Shaping a nanobody against a Brevundimonas Hpt domain

The surface this nanobody covers on its target, an Hpt domain-containing protein from Brevundimonas, consists of two short loops and the helices beside them. It mixes hydrophobic side chains, charged groups and exposed backbone. All structures and effects on binding here come from a prediction model, so they are presumably reasonable guesses, and none has been measured.

Target sequence: MSADALEPLRLRFRQRAGEESRHLADALARGDISEIERLAHGLAGVAGLFGFADIGALALEIDGEFARGEALSLDKVRALIIALEGLSPYS

Starting nanobody: QVQLQESGGGLVQPGGSLRLSCAASGDISSINSYGWYRQAPGHQRELVAVKSGDRPGAYTESVKGRFTISRDNARKMVYLQMNSLKPEDTAVYYCNALRSIGGGPARLYAFYWGQGTQVTVSS

Predicted structure:
């Protein structure tokens, strides 16, 4: 894959990061654990691939807690929200 | 409609335990999750623990390992067992229920709140 082939996808992800952060924050505020799972799973699948390793690692940790049936850490969800907000070009 | 009534708050010494109860009544068959929130004076209400279906509870880190949320469907009760209490746990504790009533892109939700119960941890 050429050096520039992923750049449009990285730009799109960065542009959407603020929206993803807001969706996670809203889900957390209302205690919507199923929505948190869905959002984290989606992020785990793509963020690391596009070079956002910190976001990818947090999302994978959260997704793994769900997959193993472990008690979810709400603070990891807050950390993911902050990381996504910091990536947003509109922050 | 859903009605929530908390009980079990009180004054306790550091290191002590309390069990908060939340009685749920009304149309509760479609509730997605129950939560416990707390609010200290001068602070915003924060989510502390959530019980969603049969999943293990979700917790804020400051209470993880000390607090346990549980649910008794037969008695229509939600509990928060609070162990190893600290002065920073002092707050009004609120029971909350979440119902998801829409499934499209514009998801619809209903929230239900109790009146709150005071927990004070003081030596």
């Amino acid at each position: 894959m050429s050096a520039d082939a992923l750049e449009p996808l990285r730009l799109r992800f960065r542009q959407r990061a603020g929206e993803e952060s807001r969706h996670l924050a809203d889900a957390l505020a209302r205690g919507d654990i199923s929505e948190i799972e869905r959002l984290a799973h989606g992020l785990a699948g793509v963020a690391g691939l596009f070079g956002f390793a910190d976001i990818g690692a947090l999302a994978l940790e959260i997704d793994g807690e769900f997959a193993r049936g472990e008690a979810l850490s709400l603070d990891k969800v807050r950390a993911l929200i902050i990381a996504l907000e910091g990536l947003s070009p509109y922050s | 409609q859903v009605q929530l009534q908390e009980s079990g708050g009180g004054l306790v010494q550091p290191g002590g335990s309390l069990r908060l109860s939340c009685a749920a009544s009304g149309d509760i068959s479609s509730i997605n999750s129950y939560g416990w929130y707390r609010q200290a004076p001068g602070h915003q209400r924060e989510l502390v623990a959530v019980k969603s279906g049969d999943r293990p509870g979700a917790y804020t880190e400051s209470v993880k390992g000390r607090f346990t949320i549980s649910r008794d469907n037969a008695r229509k009760m939600v509990y928060l067992q609070m162990n190893s209490l600290k002065p920073e746990d002092t707050a009004v504790y609120y029971c909350n229920a979440l119902r998801s009533i829409g499934g499209g892109p514009a998801r619809l939700y209903a929230f239900y709140w109790g009146q709150g119960t005071q927990v004070t941890v003081s030596s």

Numbering runs sequentially along each chain and follows no antibody scheme. Substitutions are always in the binder. Each design is made from the running best, initially the starting nanobody, and compared with it.

Design 1. What happens with S33L and Y109R together? Ser33 in CDR1 hydrogen-bonds to the backbone of target Gly31, and Tyr109 in CDR3 lies against target Arg30 and hydrogen-bonds to it.

Result: Predicted binding is weaker, and the binder cannot be placed reliably. Leucine lacks serine's hydroxyl, and arginine could repel target Arg30, so either may be responsible.

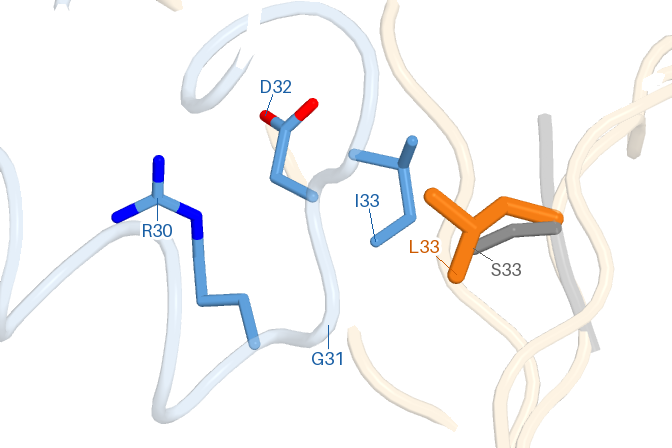
S33L near target Arg30, Gly31, Asp32 and Ile33, with the old side chain gray, the new one orange and target residues blue. Dashes in these pictures mark polar contacts in a single prediction; the text goes by what most predictions agree on, which may be fewer bonds.

Design 2. How does Y59V with Y109F fare? Tyr59 in CDR2 touches target Ala71, and its backbone pairs with that of target Leu72 and Leu74. Tyr109 has its hydrogen bond to target Arg30.

Result: Predicted affinity decreases sharply, with no dependable binding arrangement. Phenylalanine lacks the tyrosine hydroxyl and valine is much shorter than tyrosine, but their effects cannot be separated.

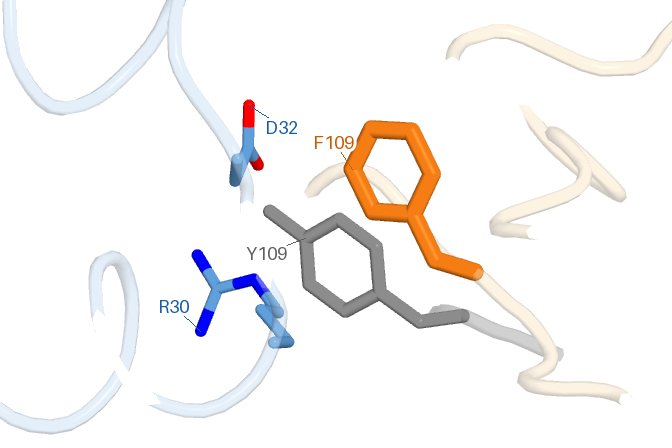
Y109F near target Arg30 and Asp32, with the variant laid onto the earlier design's pose.

Design 3. What do Y34W and L98H do? Tyr34 in CDR1 has no consistent target contact, while Leu98 in CDR3 rests against target Arg30 and Asp32.

Result: The modelled interface improves, and this becomes the running best. His98 touches target Arg30 and hydrogen-bonds to its backbone, while Trp34 makes no lasting contact. Binder Ser33 shifts its hydrogen bond to that same backbone. A polar ring may suit this loop better than leucine, though an indirect contribution from Trp34 is equally possible.

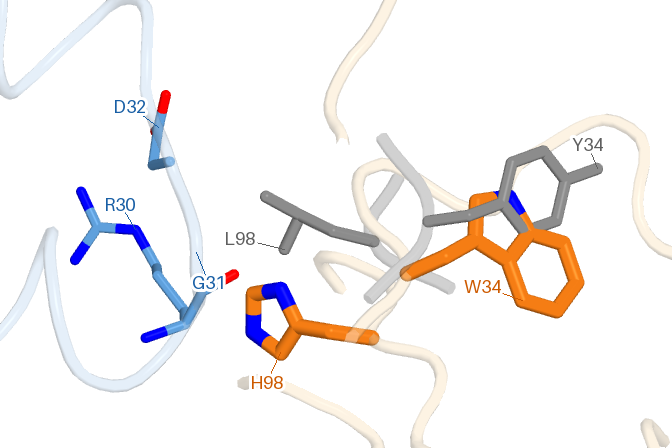
L98H and Y34W, with target Arg30, Gly31 and Asp32.

Design 4. What follows from G57V? Gly57 in CDR2 forms a backbone hydrogen bond with the backbone of target Leu72.

Result: This design is expected to be a much weaker binder. Val57 only grazes target Ala71, the bond to Leu72 is gone, and binder Tyr59 loses its contact with Ala71. A branched residue probably cannot adopt the backbone shape that glycine allows here.

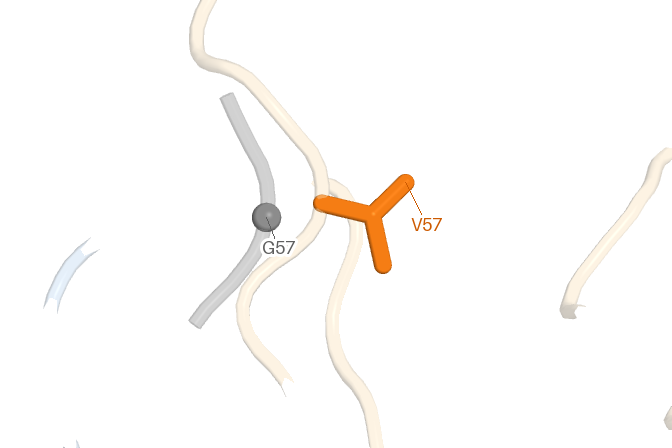
G57V, with no target residue close enough to be drawn.

Design 5. What about S33Q with Y59H? Ser33 now bonds to the backbone of target Arg30 and touches Gly31. Tyr59 lies against target Ala71 and pairs with the backbone of Leu72 and Leu74.

Result: Predicted binding is far weaker, and the model settles on no clear placement. Glutamine may be too long for serine's place, or histidine may support the backbone pairing less well.

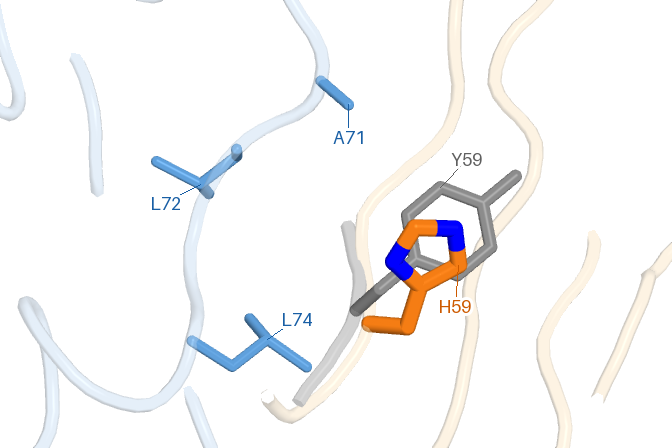
Y59H beside target Ala71, Leu72 and Leu74.

Design 6. How do V50G and S52A affect CDR2? Val50 touches target Gly31, and Ser52 touches target Ile33.

Result: The modelled interface deteriorates. Ala52 keeps the contact with target Ile33, but Gly50 hardly reaches that residue, and binder Ser33 loses its hold on target Arg30 and Gly31. Removing valine plausibly leaves a gap, although the lost hydroxyl at 52 may also matter.

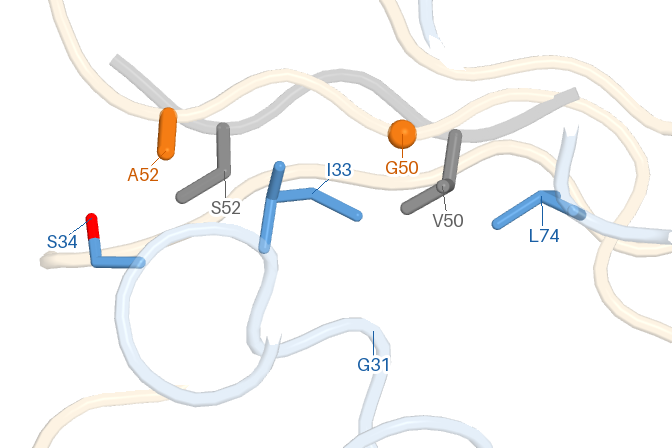
S52A and V50G, with target Gly31, Ile33, Ser34 and Leu74.

Design 7. What comes of S33E with A58T? Ser33 sits against target Arg30 and Gly31, and Ala58 in CDR2 nestles against target Leu72 and Leu74.

Result: Predicted affinity decreases greatly, and the binder's position becomes uncertain. Glutamate could bring negative charge near target Asp32, while threonine adds bulk and polarity beside the leucines. Either could be costly.

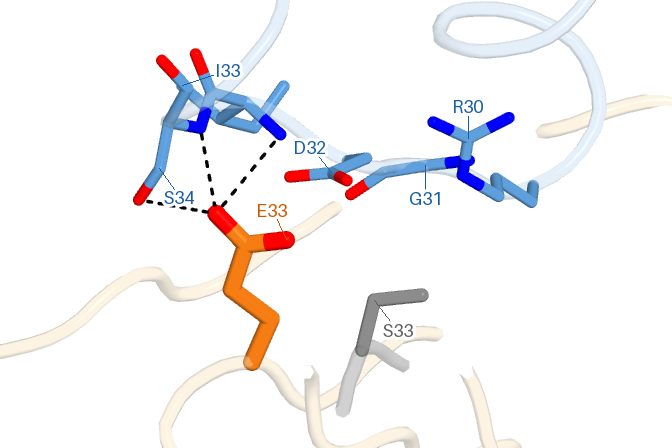
S33E near target Arg30, Gly31, Asp32, Ile33 and Ser34.

Design 8. What does V50Y do alone? Val50 lies against target Gly31.

Result: A much weaker binder is expected, with no trustworthy model of the complex. The likely reason is that a tyrosine ring needs more room than this spot offers.

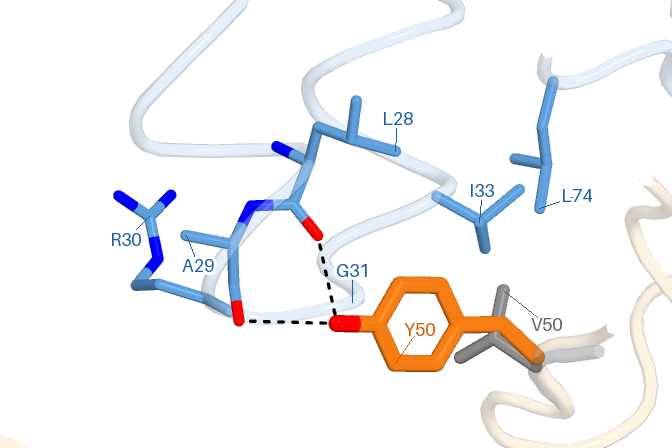
V50Y among target Leu28, Ala29, Arg30, Gly31, Ile33 and Leu74.

Design 9. How does G57P fare? Gly57 supplies the backbone hydrogen bond to target Leu72.

Result: The modelled interface deteriorates severely. Pro57 only brushes target Ala71 and Leu72, the backbone bond disappears, and binder Lys64 loses its salt bridge to target Glu65. Proline and valine both restrict the backbone, which suggests that this position depends on glycine's freedom.

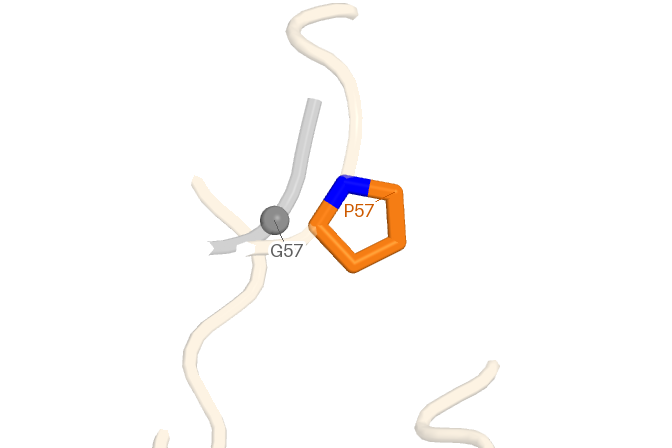
G57P, with no target residue near enough to be shown.

Design 10. What happens with A58S and Y59N? Ala58 touches target Leu72 and Leu74, while Tyr59 pairs with their backbone and touches Ala71.

Result: Predicted binding is much weaker, and no reliable placement emerges. Both substitutions reduce nonpolar surface facing a hydrophobic patch, which may undermine the backbone pairing. Neither can be singled out.

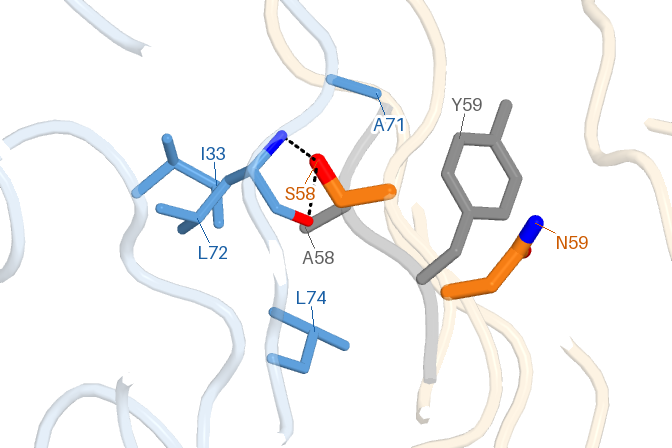
A58S and Y59N, with target Ile33, Ala71, Leu72 and Leu74.

Design 11. What is the effect of R55G? Arg55 in CDR2 leans on target Ile33 and forms a salt bridge with target Glu37.

Result: Predicted affinity is about the same, and the running best is kept. Gly55 makes no consistent contact, while binder Pro56 gains one with target Ala71. The salt bridge seems to contribute little overall, or glycine's flexibility may offset its loss.

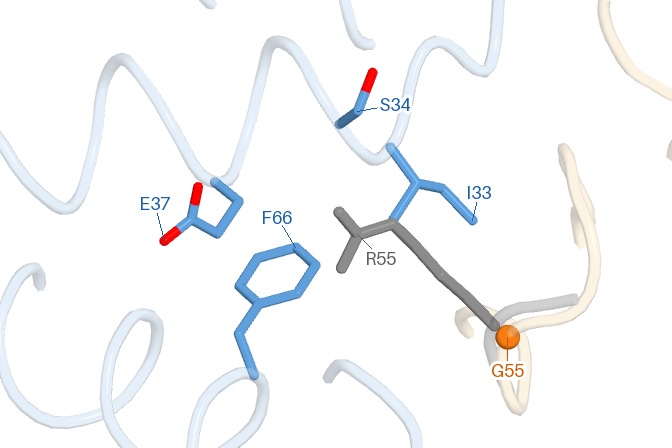
R55G near target Ile33, Ser34, Glu37 and Phe66.

Design 12. And R55L? It replaces the same arginine, which touches target Ile33 and pairs with Glu37.

Result: Predicted affinity decreases. Leu55 contacts target Ile33, Ser34 and Phe66, so the contacts alone do not explain the decline. Because glycine is tolerated, the missing salt bridge is unlikely to be the whole cause, and leucine's branched shape may fit awkwardly.

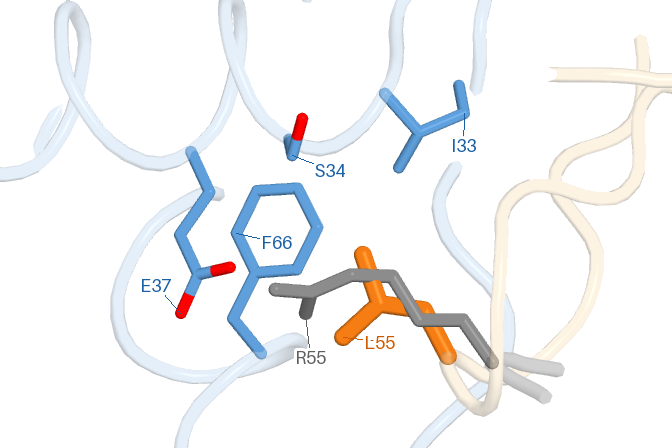
R55L beside target Ile33, Ser34, Glu37 and Phe66.

Design 13. What does F111L do? In the running best, Phe111 in CDR3 only skims target Ala29.

Result: Predicted binding is stronger, and F111L is carried forward. Leu111 lies against target Arg30. Binder Tyr37 gains hydrogen bonds to the backbone of target Ala29 and Gly31, and binder Ser33 moves its bond from Arg30 to Gly31. The smaller side chain may fit better along the arginine's nonpolar stem.

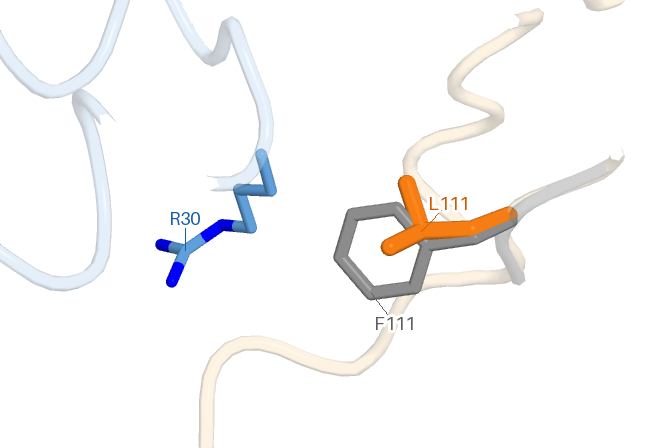
F111L beside target Arg30, with the old binder laid onto the new pose.

Design 14. What follows from H98R? His98 now rests against target Arg30 and Asp32.

Result: This design is expected to be a weaker binder. Arg98 keeps those contacts and adds a salt bridge to target Asp32, but binder Tyr37 loses its bond to target Gly31. Placing a long, positive side chain beside target Arg30 may cost more than the salt bridge returns.

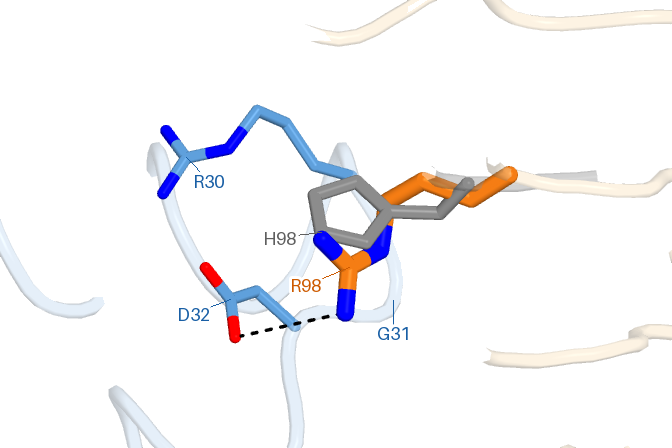
H98R near target Arg30, Gly31 and Asp32.

Design 15. How does N32L fare? Asn32 in CDR1 has no regular contact with the target.

Result: Predicted affinity increases, giving a new running best. Leu32 settles against target Arg30 and Asp32. Binder Ser33 bonds to the Arg30 backbone again and Val50 regains target Gly31, though binder Tyr37 loses its hydrogen bonds to this loop. Leucine probably helps by covering the nonpolar parts of these charged residues.

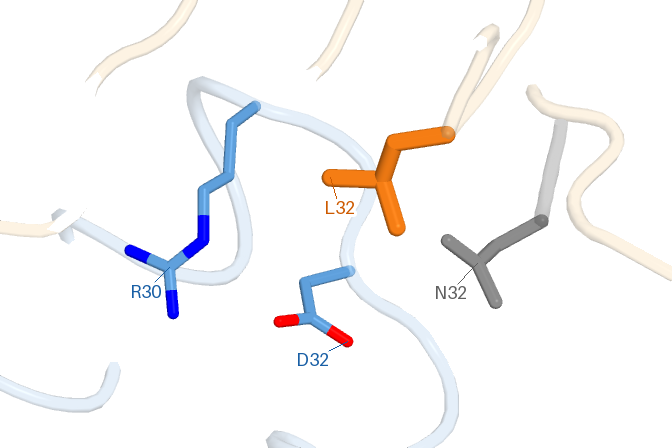
N32L beside target Arg30 and Asp32.

Design 16. What does S33E do by itself? Ser33 hydrogen-bonds to the backbone of target Arg30 and touches Gly31.

Result: Predicted binding is far weaker. Glu33 presses against target Asp32, bringing like charges together, and binder Leu32 loses its contacts with Arg30 and Asp32. Repulsion probably contributes, and so may size, since the designs with leucine or glutamine here also decline, albeit with other substitutions present.

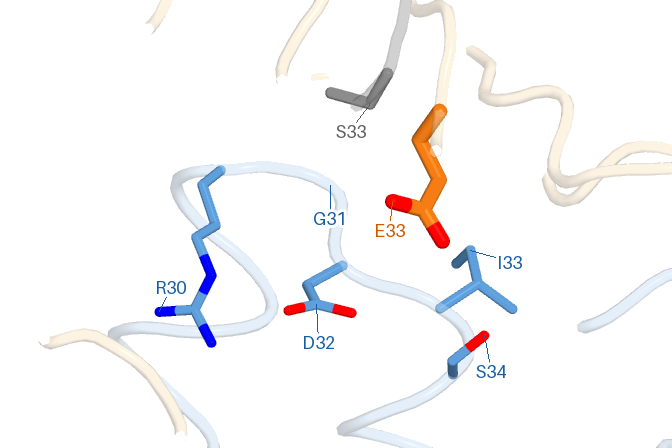
S33E with target Arg30, Gly31, Asp32, Ile33 and Ser34.

The best overall is design 15, which carries N32L, Y34W, L98H and F111L. It is expected to be a much stronger binder than the starting nanobody, and its interface is modelled with confidence.

Final sequence: QVQLQESGGGLVQPGGSLRLSCAASGDISSILSWGWYRQAPGHQRELVAVKSGDRPGAYTESVKGRFTISRDNARKMVYLQMNSLKPEDTAVYYCNAHRSIGGGPARLYALYWGQGTQVTVSS

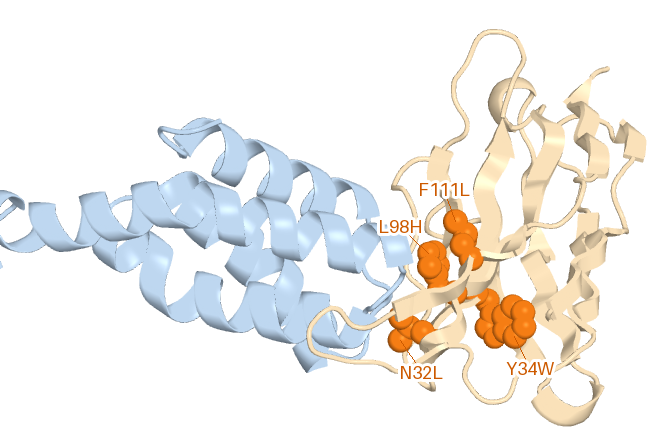
The final complex, with the target pale blue, the binder pale orange and side chains that differ from the start as orange spheres.

What does this target want from a binder? Along target Ala71 to Leu74, the predictions favor backbone pairing with CDR2, with glycine at binder position 57 in preference to valine or proline. Ala58 and Tyr59 are best retained, although they are only ever changed alongside another substitution. The framework extends this contact, with binder Leu47 on target Leu74, Glu61 on Ser73 and Lys64 on Glu65.

Around target Arg30 to Ile33, the predictions favor leucine at binder positions 32 and 111, a small hydrogen-bonding serine at 33 and a medium-sized valine at 50. Histidine at 98, introduced together with Trp34, is favored over arginine, and Tyr109 remains against target Arg30. They disfavor a negative charge at 33 and a large ring at 50. Position 55 accepts arginine or glycine better than leucine. On this surface, the predictions favor a close fit and backbone hydrogen bonds more consistently than salt bridges.